Client: The target is a secretion system C-terminal sorting domain-containing protein from Bacteroidota: MDKHLTVYPISTGDQLNVFATEELSCIRVMDMGGNVLTTTDNLHGKHDTMDIGSLPSATYIVEVTFQDKRTCRSVFVKM

The starting antibody Fv, numbered sequentially along each chain, is: VH: DVQLQESGPSLVKPSQTLSLTCSVTGDSISNGGWSWIRKFPGNRLEYMGFVNKIDFIEYNPSLKSRISITRDTSKNQYYLDLNSVTTEDTATYYCANVYGDYWGQGTLVTVSA VL: DIVLTQSPATLSVTPGNSVSLSCRASQSINRALHWYQQKSHESPRLLIKYASTLESGIPSRFSGSGSGTDFTLSINSVETEDFGMYFCQQGLNLPFTFGGGTKLEIK

The predicted pose of the binder on its target:
């Protein structure tokens, strides 16, 4: 894989699994307008899981912040 | 009282770039997300894409090679550029917020030689 | 792309009667279905969001129901101001898509 920064969100039920190419520091889930709905910080490793059970089924944006402060964003669908 | 208003040319020649402006009053475009939708003759609606307050942009894949949506927060405007138009791009173009509760009045753009 | 099929294409009704408009999705969209009204020479107007939530300012004679693939917009006691086009839109997957519309016209 030649990508430098990539995030792979996987939404299953009430959970969002976030996989990334670099060490995570923070994950934010946002609505389509860019409004932050939930945040998980003080993360480590290249994977974490978020509880999204309170969110209605829709398209959302996940933003990850890496340990070096760079960011990456992707859309995901919560069913 | 958020209001959106489309502006731009009503006639564009094939192969040119269609450029439209959405002017927003009553709220700052730095708040939320802003989209373009078009309605073809025959009442078919197509979602074209959006930009939001963190500059996240998504385009309809059918338009991805030709479309650009940008914004200028100092003018409280956002823009549509659609490259290499054909007569099949003739439509009424609407700006709207991403949630669909505010729409402009729409502007008819005809693509004709 | 998720295809939304609206039926009927045209629905003729006498004011005072009630109607139901159908929207069917090609795959499950859970409750991520929104309804719009568009009258002649006007822009679309959001009526219902997330299948059943009435948008602020919309008369209570409008209601929505459904989940998954089958959705219904109901209008109790149609008024003359209700005639026009009705579109459903799915908000689950990009690109968001619209149904082909149902024209509500006076009988």
């Amino acid at each position: 894989m030649d990508k430098h920064l990539t995030v792979y969100p996987i939404s299953t039920g009430d959970q969002l699994n976030v996989f990334a190419t670099e060490e995570l520091s923070c994950i934010r889930v946002m609505d389509m307008g860019g409004n932050v709905l939930t945040t998980t910080d003080n993360l480590h490793g290249k994977h974490d899981t978020m509880d999204i059970g309170s969110l209605p089924s829709a398209t959302y944006i996940v933003e990850v912040t890496f340990q070096d402060k760079r960011t990456c964003r992707s859309v995901f669908v919560k069913m | 009282d958020v209001q959106l208003q489309e502006s731009g040319p009503s006639l564009v020649k094939p192969s040119q770039t269609l450029s439209l402006t959405c002017s927003v009053t009553g709220d700052s475009i730095s708040n939320g997300g802003w989209s373009w939708i078009r309605k073809f003759p025959g009442n078919r609606l197509e979602y074209m894409g959006f930009v939001n307050k963190i500059d996240f942009i998504e385009y309809n894949p059918s338009l991805k090679s030709r479309i650009s949506i940008t914004r200028d927060t100092s003018k409280n405007q956002y823009y549509l550029d659609l490259n290499s138009v054909t007569t099949e791009d003739t439509a009424t173009y609407y700006c709207a917020n991403v949630y669909g509760d505010y729409w402009g009045q729409g502007t008819l753009v005809t693509v004709s030689a | 792309d998720i295809v939304l099929t609206q039926s009927p294409a045209t629905l003729s009704v006498t004011p005072g009667n009630s109607v139901s408009l159908s929207c069917r999705a090609s795959q499950s969209i859970n409750r991520a279905l929104h309804w719009y009204q568009q009258k002649s020479h006007e822009s679309p107007r959001l009526l219902i969001k997330y299948a059943s939530t009435l948008e602020s300012g919309i008369p209570s004679r409008f209601s929505g129901s459904g989940s998954g693939t089958d959705f219904t917009l109901s209008i109790n006691s149609v008024e003359t101001e209700d005639f026009g086009m009705y579109f459903c839109q799915q908000g689950l997957n990009l690109p968001f898509t619209f149904g082909g519309g149902t024209k509500l016209e006076i009988k």

Consultant: All structures and binding changes here come from computer predictions, not laboratory measurements.

Client: What does light-chain Ser28Leu, in CDR-L1, do?

Consultant: It gives a better predicted binder and becomes the parent, the design that later steps build on. Like serine, leucine only grazes the target's Met79, but nearby light-chain Asn30 now rests against that methionine. The benefit may be indirect, through how the loop sits.

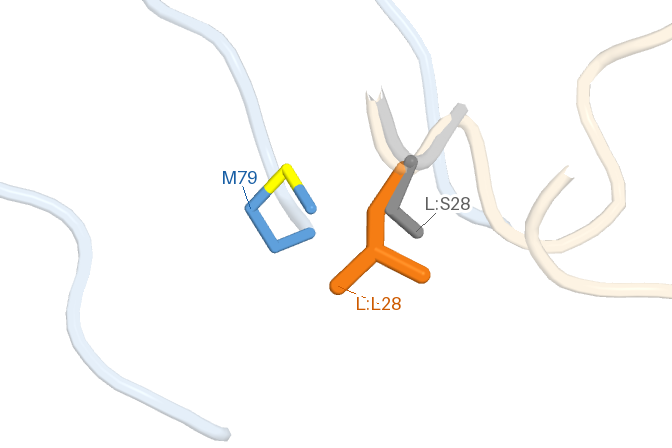
Light-chain Ser28Leu near the target's Met79, with the old side chain gray, the new one orange and the target blue. Only one of the repeated predictions is pictured each time, with dashes for its possible hydrogen bonds; some don't hold up in repeat predictions, and the text doesn't count them.

Client: And light-chain Asn30Tyr, in the same loop?

Consultant: That is a much poorer predicted binder. Asparagine hydrogen-bonds to the target's Ser57, whereas tyrosine touches only Met79. Light-chain Leu92 also loses Ser57, suggesting that this target loop suits a compact polar partner better than a ring.

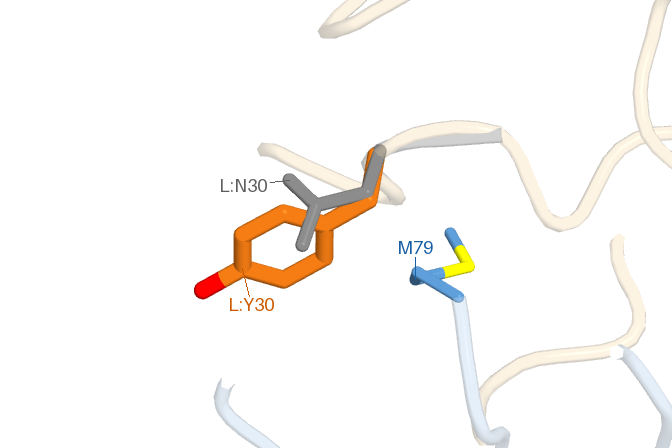
Light-chain Asn30Tyr beside the target's Met79, with the parent overlaid on the new pose.

Client: How about light-chain Leu94Ile, in CDR-L3?

Consultant: Predicted binding is much poorer. Leucine lies against the target's Thr59, while isoleucine finds no lasting contact. The two are equally large and similarly greasy, so isoleucine's branching nearer the backbone may be the problem.

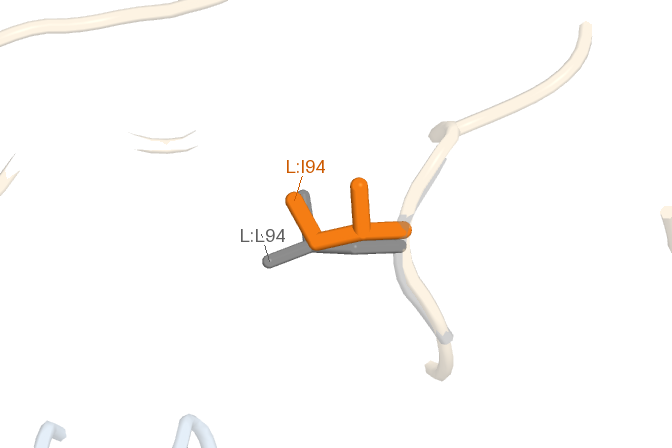
Light-chain Leu94Ile, with the parent overlaid on the new pose.

Client: What about heavy-chain Phe56Leu, in CDR-H2?

Consultant: It is a comparable predicted binder, and the parent stays. Phenylalanine covers the target's Ile61, Arg73 and Val75, and leucine keeps the two hydrophobic partners while losing Arg73. An aromatic ring seems dispensable here.

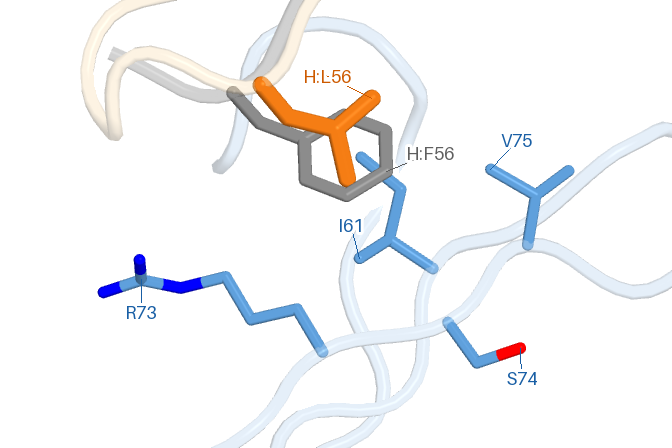
Heavy-chain Phe56Leu with the target's Ile61, Arg73, Ser74 and Val75.

Client: What happens with light-chain Leu28Tyr?

Consultant: This makes a poorer predicted binder. Leucine's faint touch on the target's Met79 disappears, and light-chain Asn30 loses its hydrogen bond to the target's Ser57. The larger ring may unsettle CDR-L1.

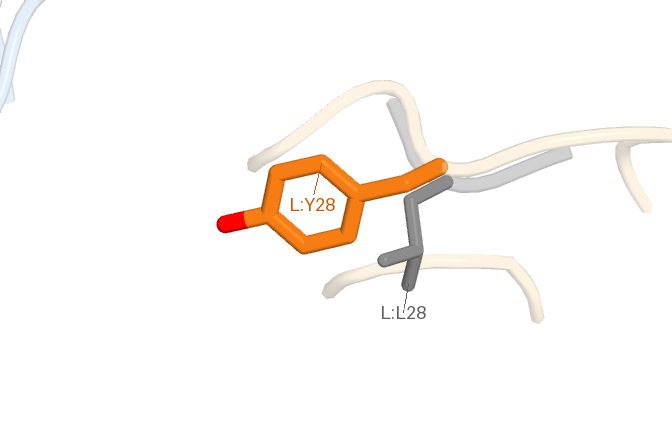
Light-chain Leu28Tyr, with the parent overlaid on the new pose.

Client: And heavy-chain Gly33Asp, in CDR-H1?

Consultant: The result is a far poorer predicted binder, with no reliable placement on the target. The heavy-chain glycine just brushes the target's own Gly33. A charged side chain may not fit so close to that loop, though the uncertain structure cannot confirm it.

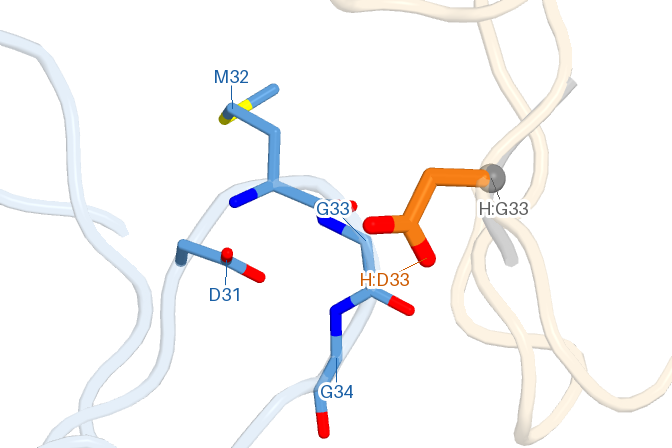
Heavy-chain Gly33Asp overlaid on the parent's pose, with the target's Asp31, Met32, Gly33 and Gly34.

Client: What does light-chain Leu92Phe do in CDR-L3?

Consultant: It yields a much poorer predicted binder. Leucine nestles among the target's Ser57, Val77 and Met79, while its backbone hydrogen-bonds to both the backbone and side chain of Thr59. Phenylalanine keeps Val77 and reaches Pro9 but loses the rest. Its bulk probably pulls the backbone out of position, so a side-chain swap can cost main-chain bonds.

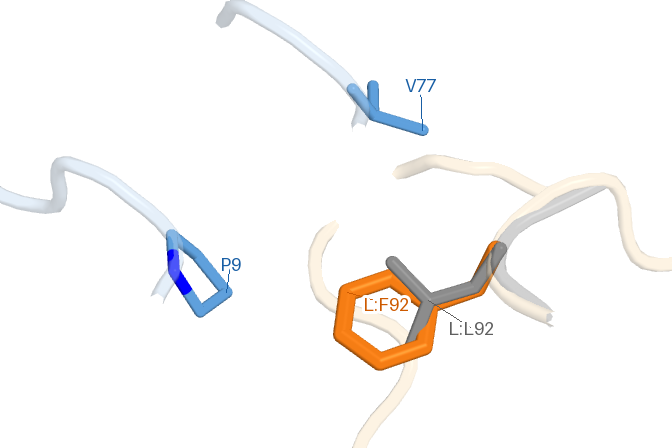
Light-chain Leu92Phe with the target's Pro9 and Val77, the parent overlaid on the new pose.

Client: How does heavy-chain Asn52Tyr, in CDR-H2, fare?

Consultant: It is a far poorer predicted binder, and its docking is uncertain. Asparagine hydrogen-bonds to the backbone of the target's Met32 and lies against the target's Gly33. Tyrosine is probably too long to reproduce that close fit.

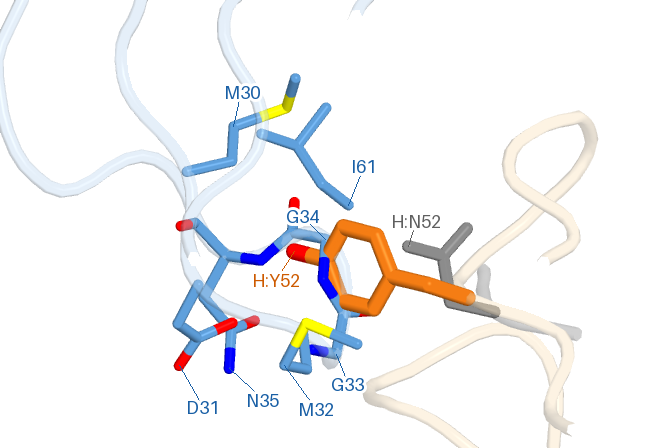
Heavy-chain Asn52Tyr overlaid on the parent's pose, with the target's Met30 through Asn35 and Ile61.

Client: And light-chain Leu94Phe?

Consultant: This too is a much poorer predicted binder. Like isoleucine, phenylalanine loses leucine's contact with the target's Thr59 and finds no stable replacement. Hydrophobicity alone seems insufficient here, and leucine's shape appears to matter.

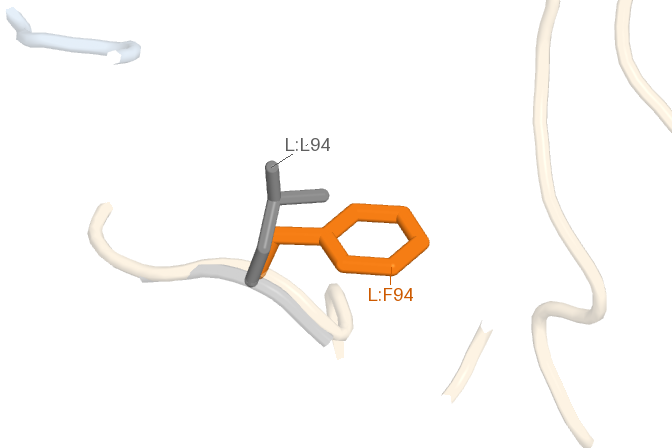
Light-chain Leu94Phe, with the parent overlaid on the new pose.

Client: What about light-chain Ala32His, in CDR-L1?

Consultant: Predicted binding is far poorer. Alanine scarcely reaches the target's Ser57, whereas histidine hydrogen-bonds to its side chain and backbone and touches Ala58. However, heavy-chain Val98 loses the target's Met32, and heavy-chain Tyr99 loses its bond to the target's Asp31. The local gain may come at the price of prying CDR-H3 away.

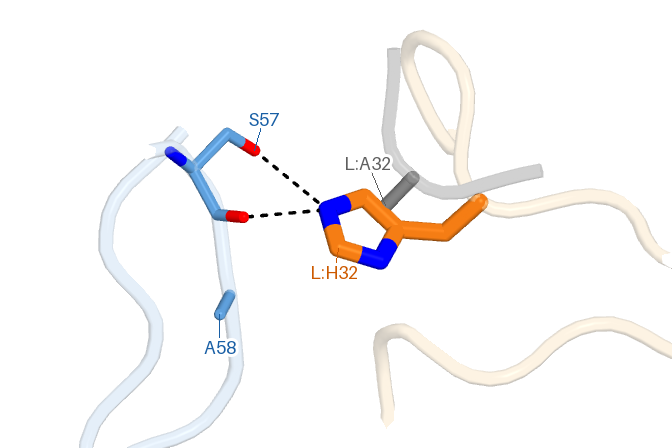
Light-chain Ala32His with the target's Ser57 and Ala58.

Client: What comes of heavy-chain Gly33Ala?

Consultant: A much poorer predicted binder. The added methyl touches the target's Met32, but the antibody shifts, breaking the hydrogen bonds from heavy-chain Tyr99 to the target's Asp31 and from light-chain Asn30 to the target's Ser57. Together with the aspartate result, this suggests there is no room for a side chain.

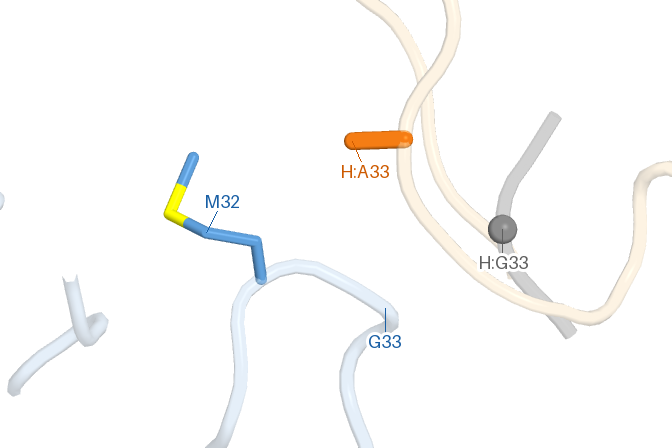
Heavy-chain Gly33Ala with the target's Met32 and Gly33.

Client: And heavy-chain Val98Thr, in CDR-H3?

Consultant: That makes a poorer predicted binder. Threonine still meets the target's Met32, but the pose moves, and the same bonds to the target's Asp31 and Ser57 are lost. Trading a methyl for a hydroxyl preserves shape, so methionine likely prefers a nonpolar neighbour.

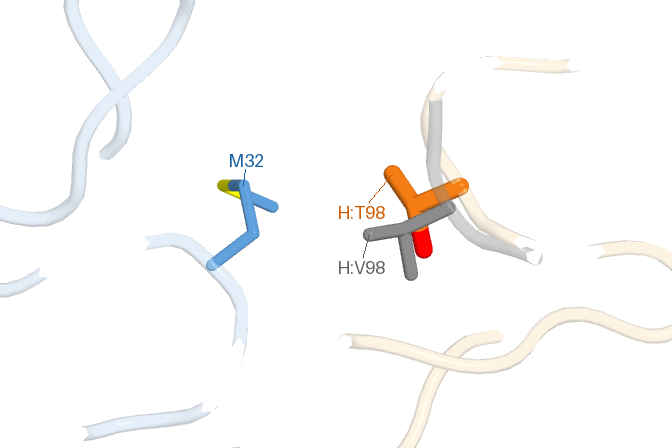
Heavy-chain Val98Thr beside the target's Met32, with the parent overlaid on the new pose.

Client: What if one step combines heavy-chain Tyr99Leu with light-chain Asn30Ala and Asn93Ser?

Consultant: The combination is a poorer predicted binder. On the target, the tyrosine hydrogen-bonds to Asp31 and Asn35, the first asparagine bonds to Ser57, and the second touches Val77. None of the replacements holds a contact, and the antibody shifts. Losing polar anchors on both chains plausibly hurts, but no single swap can be blamed.

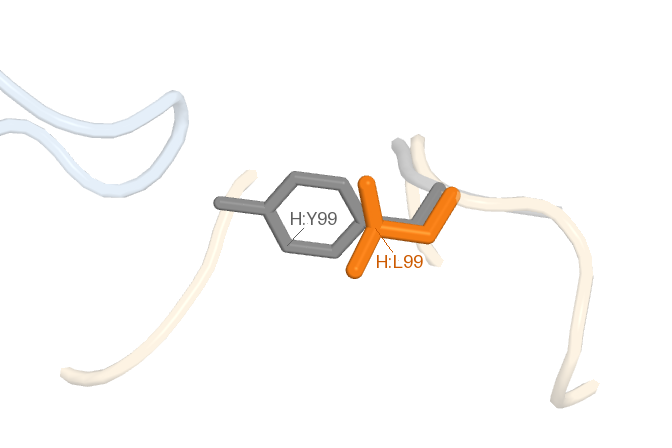
Heavy-chain Tyr99Leu, with the parent overlaid on the new pose.

Client: How about heavy-chain Ile54Val, in CDR-H2?

Consultant: It is a better predicted binder and takes over as the parent. Valine keeps isoleucine's packing against the target's Met30 and Arg73. Its backbone also bonds to Arg73, as isoleucine's does in the starting design but not in the Ser28Leu design, and heavy-chain Phe56 gains the target's Ser74. Shedding a carbon may let the loop settle closer.

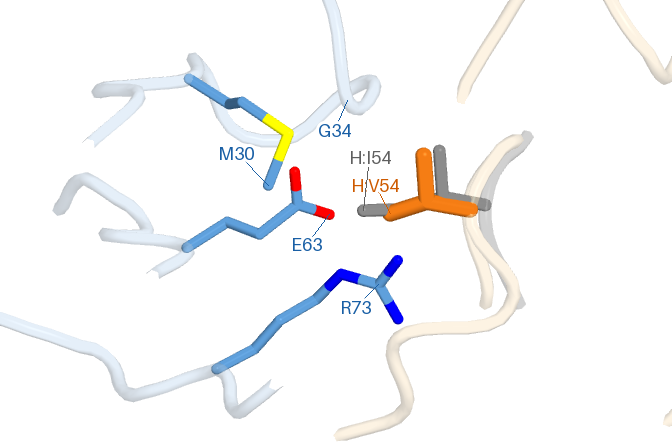
Heavy-chain Ile54Val with the target's Met30, Gly34, Glu63 and Arg73.

Client: And heavy-chain Phe56His together with light-chain Asn93Met and Phe96Gln?

Consultant: Together they give a better predicted binder, and all are carried into the new parent. Histidine keeps the target's Ile61 and Arg73 but releases Ser74 and Val75, the latter now met by heavy-chain Glu58. Methionine retains asparagine's contact with the target's Val77 and may suit that nonpolar residue better. Glutamine gives up phenylalanine's contacts with the target's Met32 and Thr59. The contacts do not clearly explain the gain, and the credit belongs to the set.

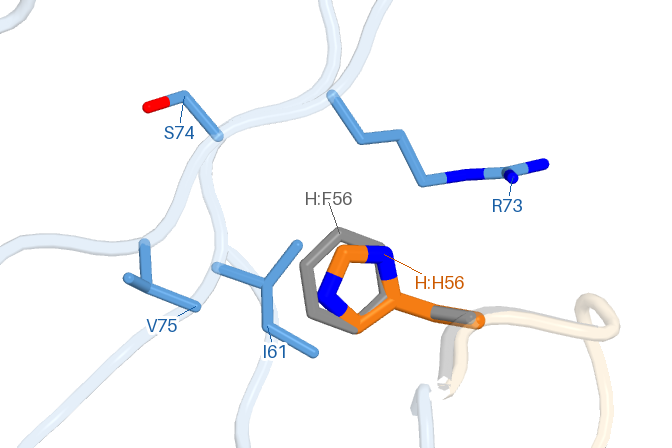
Heavy-chain Phe56His with the target's Ile61, Arg73, Ser74 and Val75.

Client: What about heavy-chain Gly33Gln and Tyr99Thr with light-chain Gly91Asn?

Consultant: That is a far poorer predicted binder, without a dependable pose. The step removes tyrosine's bonds to the target's Asp31 and Asn35. It also adds side chains where the heavy-chain glycine skims the target's Gly33 and the light-chain glycine skims its Ala58 and Thr59. Crowding would fit the earlier swaps at heavy-chain 33, but the effects cannot be separated.

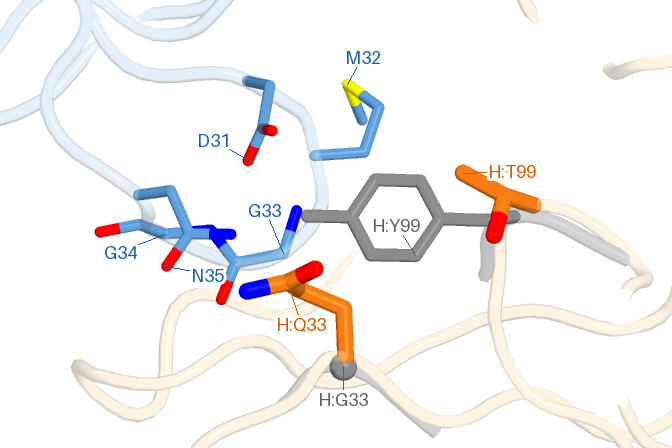
Heavy-chain Tyr99Thr and Gly33Gln overlaid on the parent's pose, with the target's Asp31 through Asn35.

Client: And heavy-chain Asn52His and Tyr99Met with light-chain Tyr50His, in CDR-L2?

Consultant: Predicted binding is much poorer. Heavy-chain His52 touches more of the target, bonding to the backbone of Asp31 and Gly34 instead of Met32. But heavy-chain Lys53 loses its bonds to the target's Gly33 and Asn35, and the new methionine trades tyrosine's bonds to Asp31 and Asn35 for a touch on the target's Gly33. Light-chain His50 still meets the target's Pro56. The disrupted hydrogen-bond network may be the cause, though no swap is isolated.

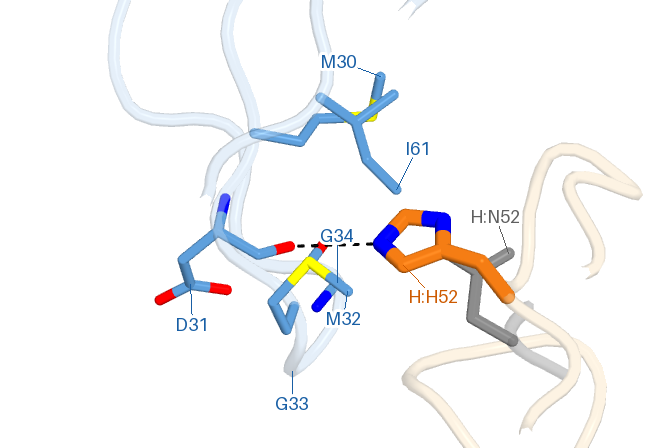
Heavy-chain Asn52His with the target's Met30 through Gly34 and Ile61.

Client: What does heavy-chain Val98Asp do?

Consultant: It produces a far poorer predicted binder, with no trustworthy bound arrangement. Valine sits against the target's Met32, where burying a charge would be costly. Threonine's milder setback fits the same preference for a nonpolar side chain.

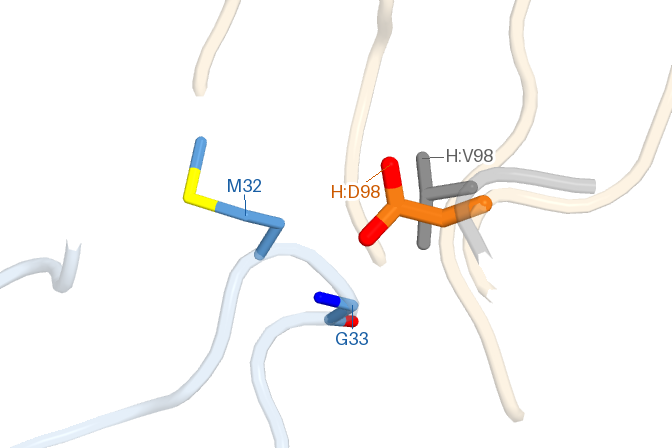
Heavy-chain Val98Asp overlaid on the parent's pose, with the target's Met32 and Gly33.

Client: Which design comes out best overall?

Consultant: The one with heavy-chain Ile54Val and Phe56His plus light-chain Ser28Leu, Asn93Met and Phe96Gln. It is a far better predicted binder than the start, with a confidently modelled interface: VH: DVQLQESGPSLVKPSQTLSLTCSVTGDSISNGGWSWIRKFPGNRLEYMGFVNKVDHIEYNPSLKSRISITRDTSKNQYYLDLNSVTTEDTATYYCANVYGDYWGQGTLVTVSA VL: DIVLTQSPATLSVTPGNSVSLSCRASQLINRALHWYQQKSHESPRLLIKYASTLESGIPSRFSGSGSGTDFTLSINSVETEDFGMYFCQQGLMLPQTFGGGTKLEIK

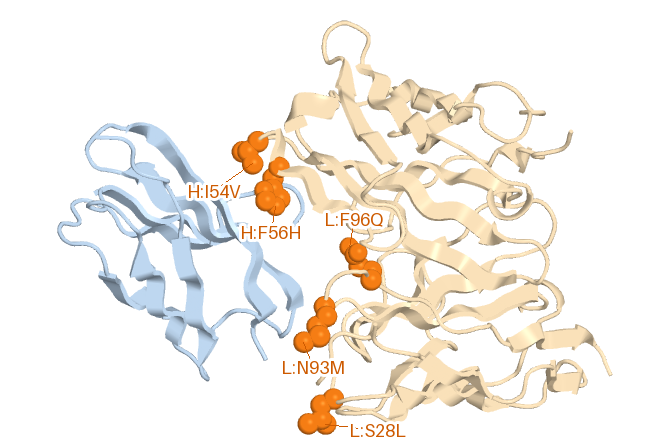
The final complex, with the target pale blue, the antibody pale orange and side chains that differ from the start as orange spheres.

Client: So what does this target want from a binder?

Consultant: The predictions favor a close fit to its loop from Asp31 to Asn35. On the heavy chain, that means nonpolar Phe50 and Val98 against the target's Met32, hydrogen bonds from Asn52, Lys53 and Tyr99, and glycine at 33. Compact heavy-chain Val54 suits the target's Met30 and Arg73, while heavy-chain 56, over the target's Ile61, is more tolerant.

On the light chain, they favor Asn30 bonding to the target's Ser57, Leu92 with its backbone paired to the target's Thr59, and Leu94 resting on that threonine. Leucine is preferred at light-chain 28, and small alanine at light-chain 32.

They disfavor any side chain at heavy-chain 33, polarity at heavy-chain 98, and rings at heavy-chain 52 or light-chain 28, 30, 32, 92 and 94. Above all, they argue against adding local contacts at the expense of the hydrogen bonds that anchor the two chains to the target.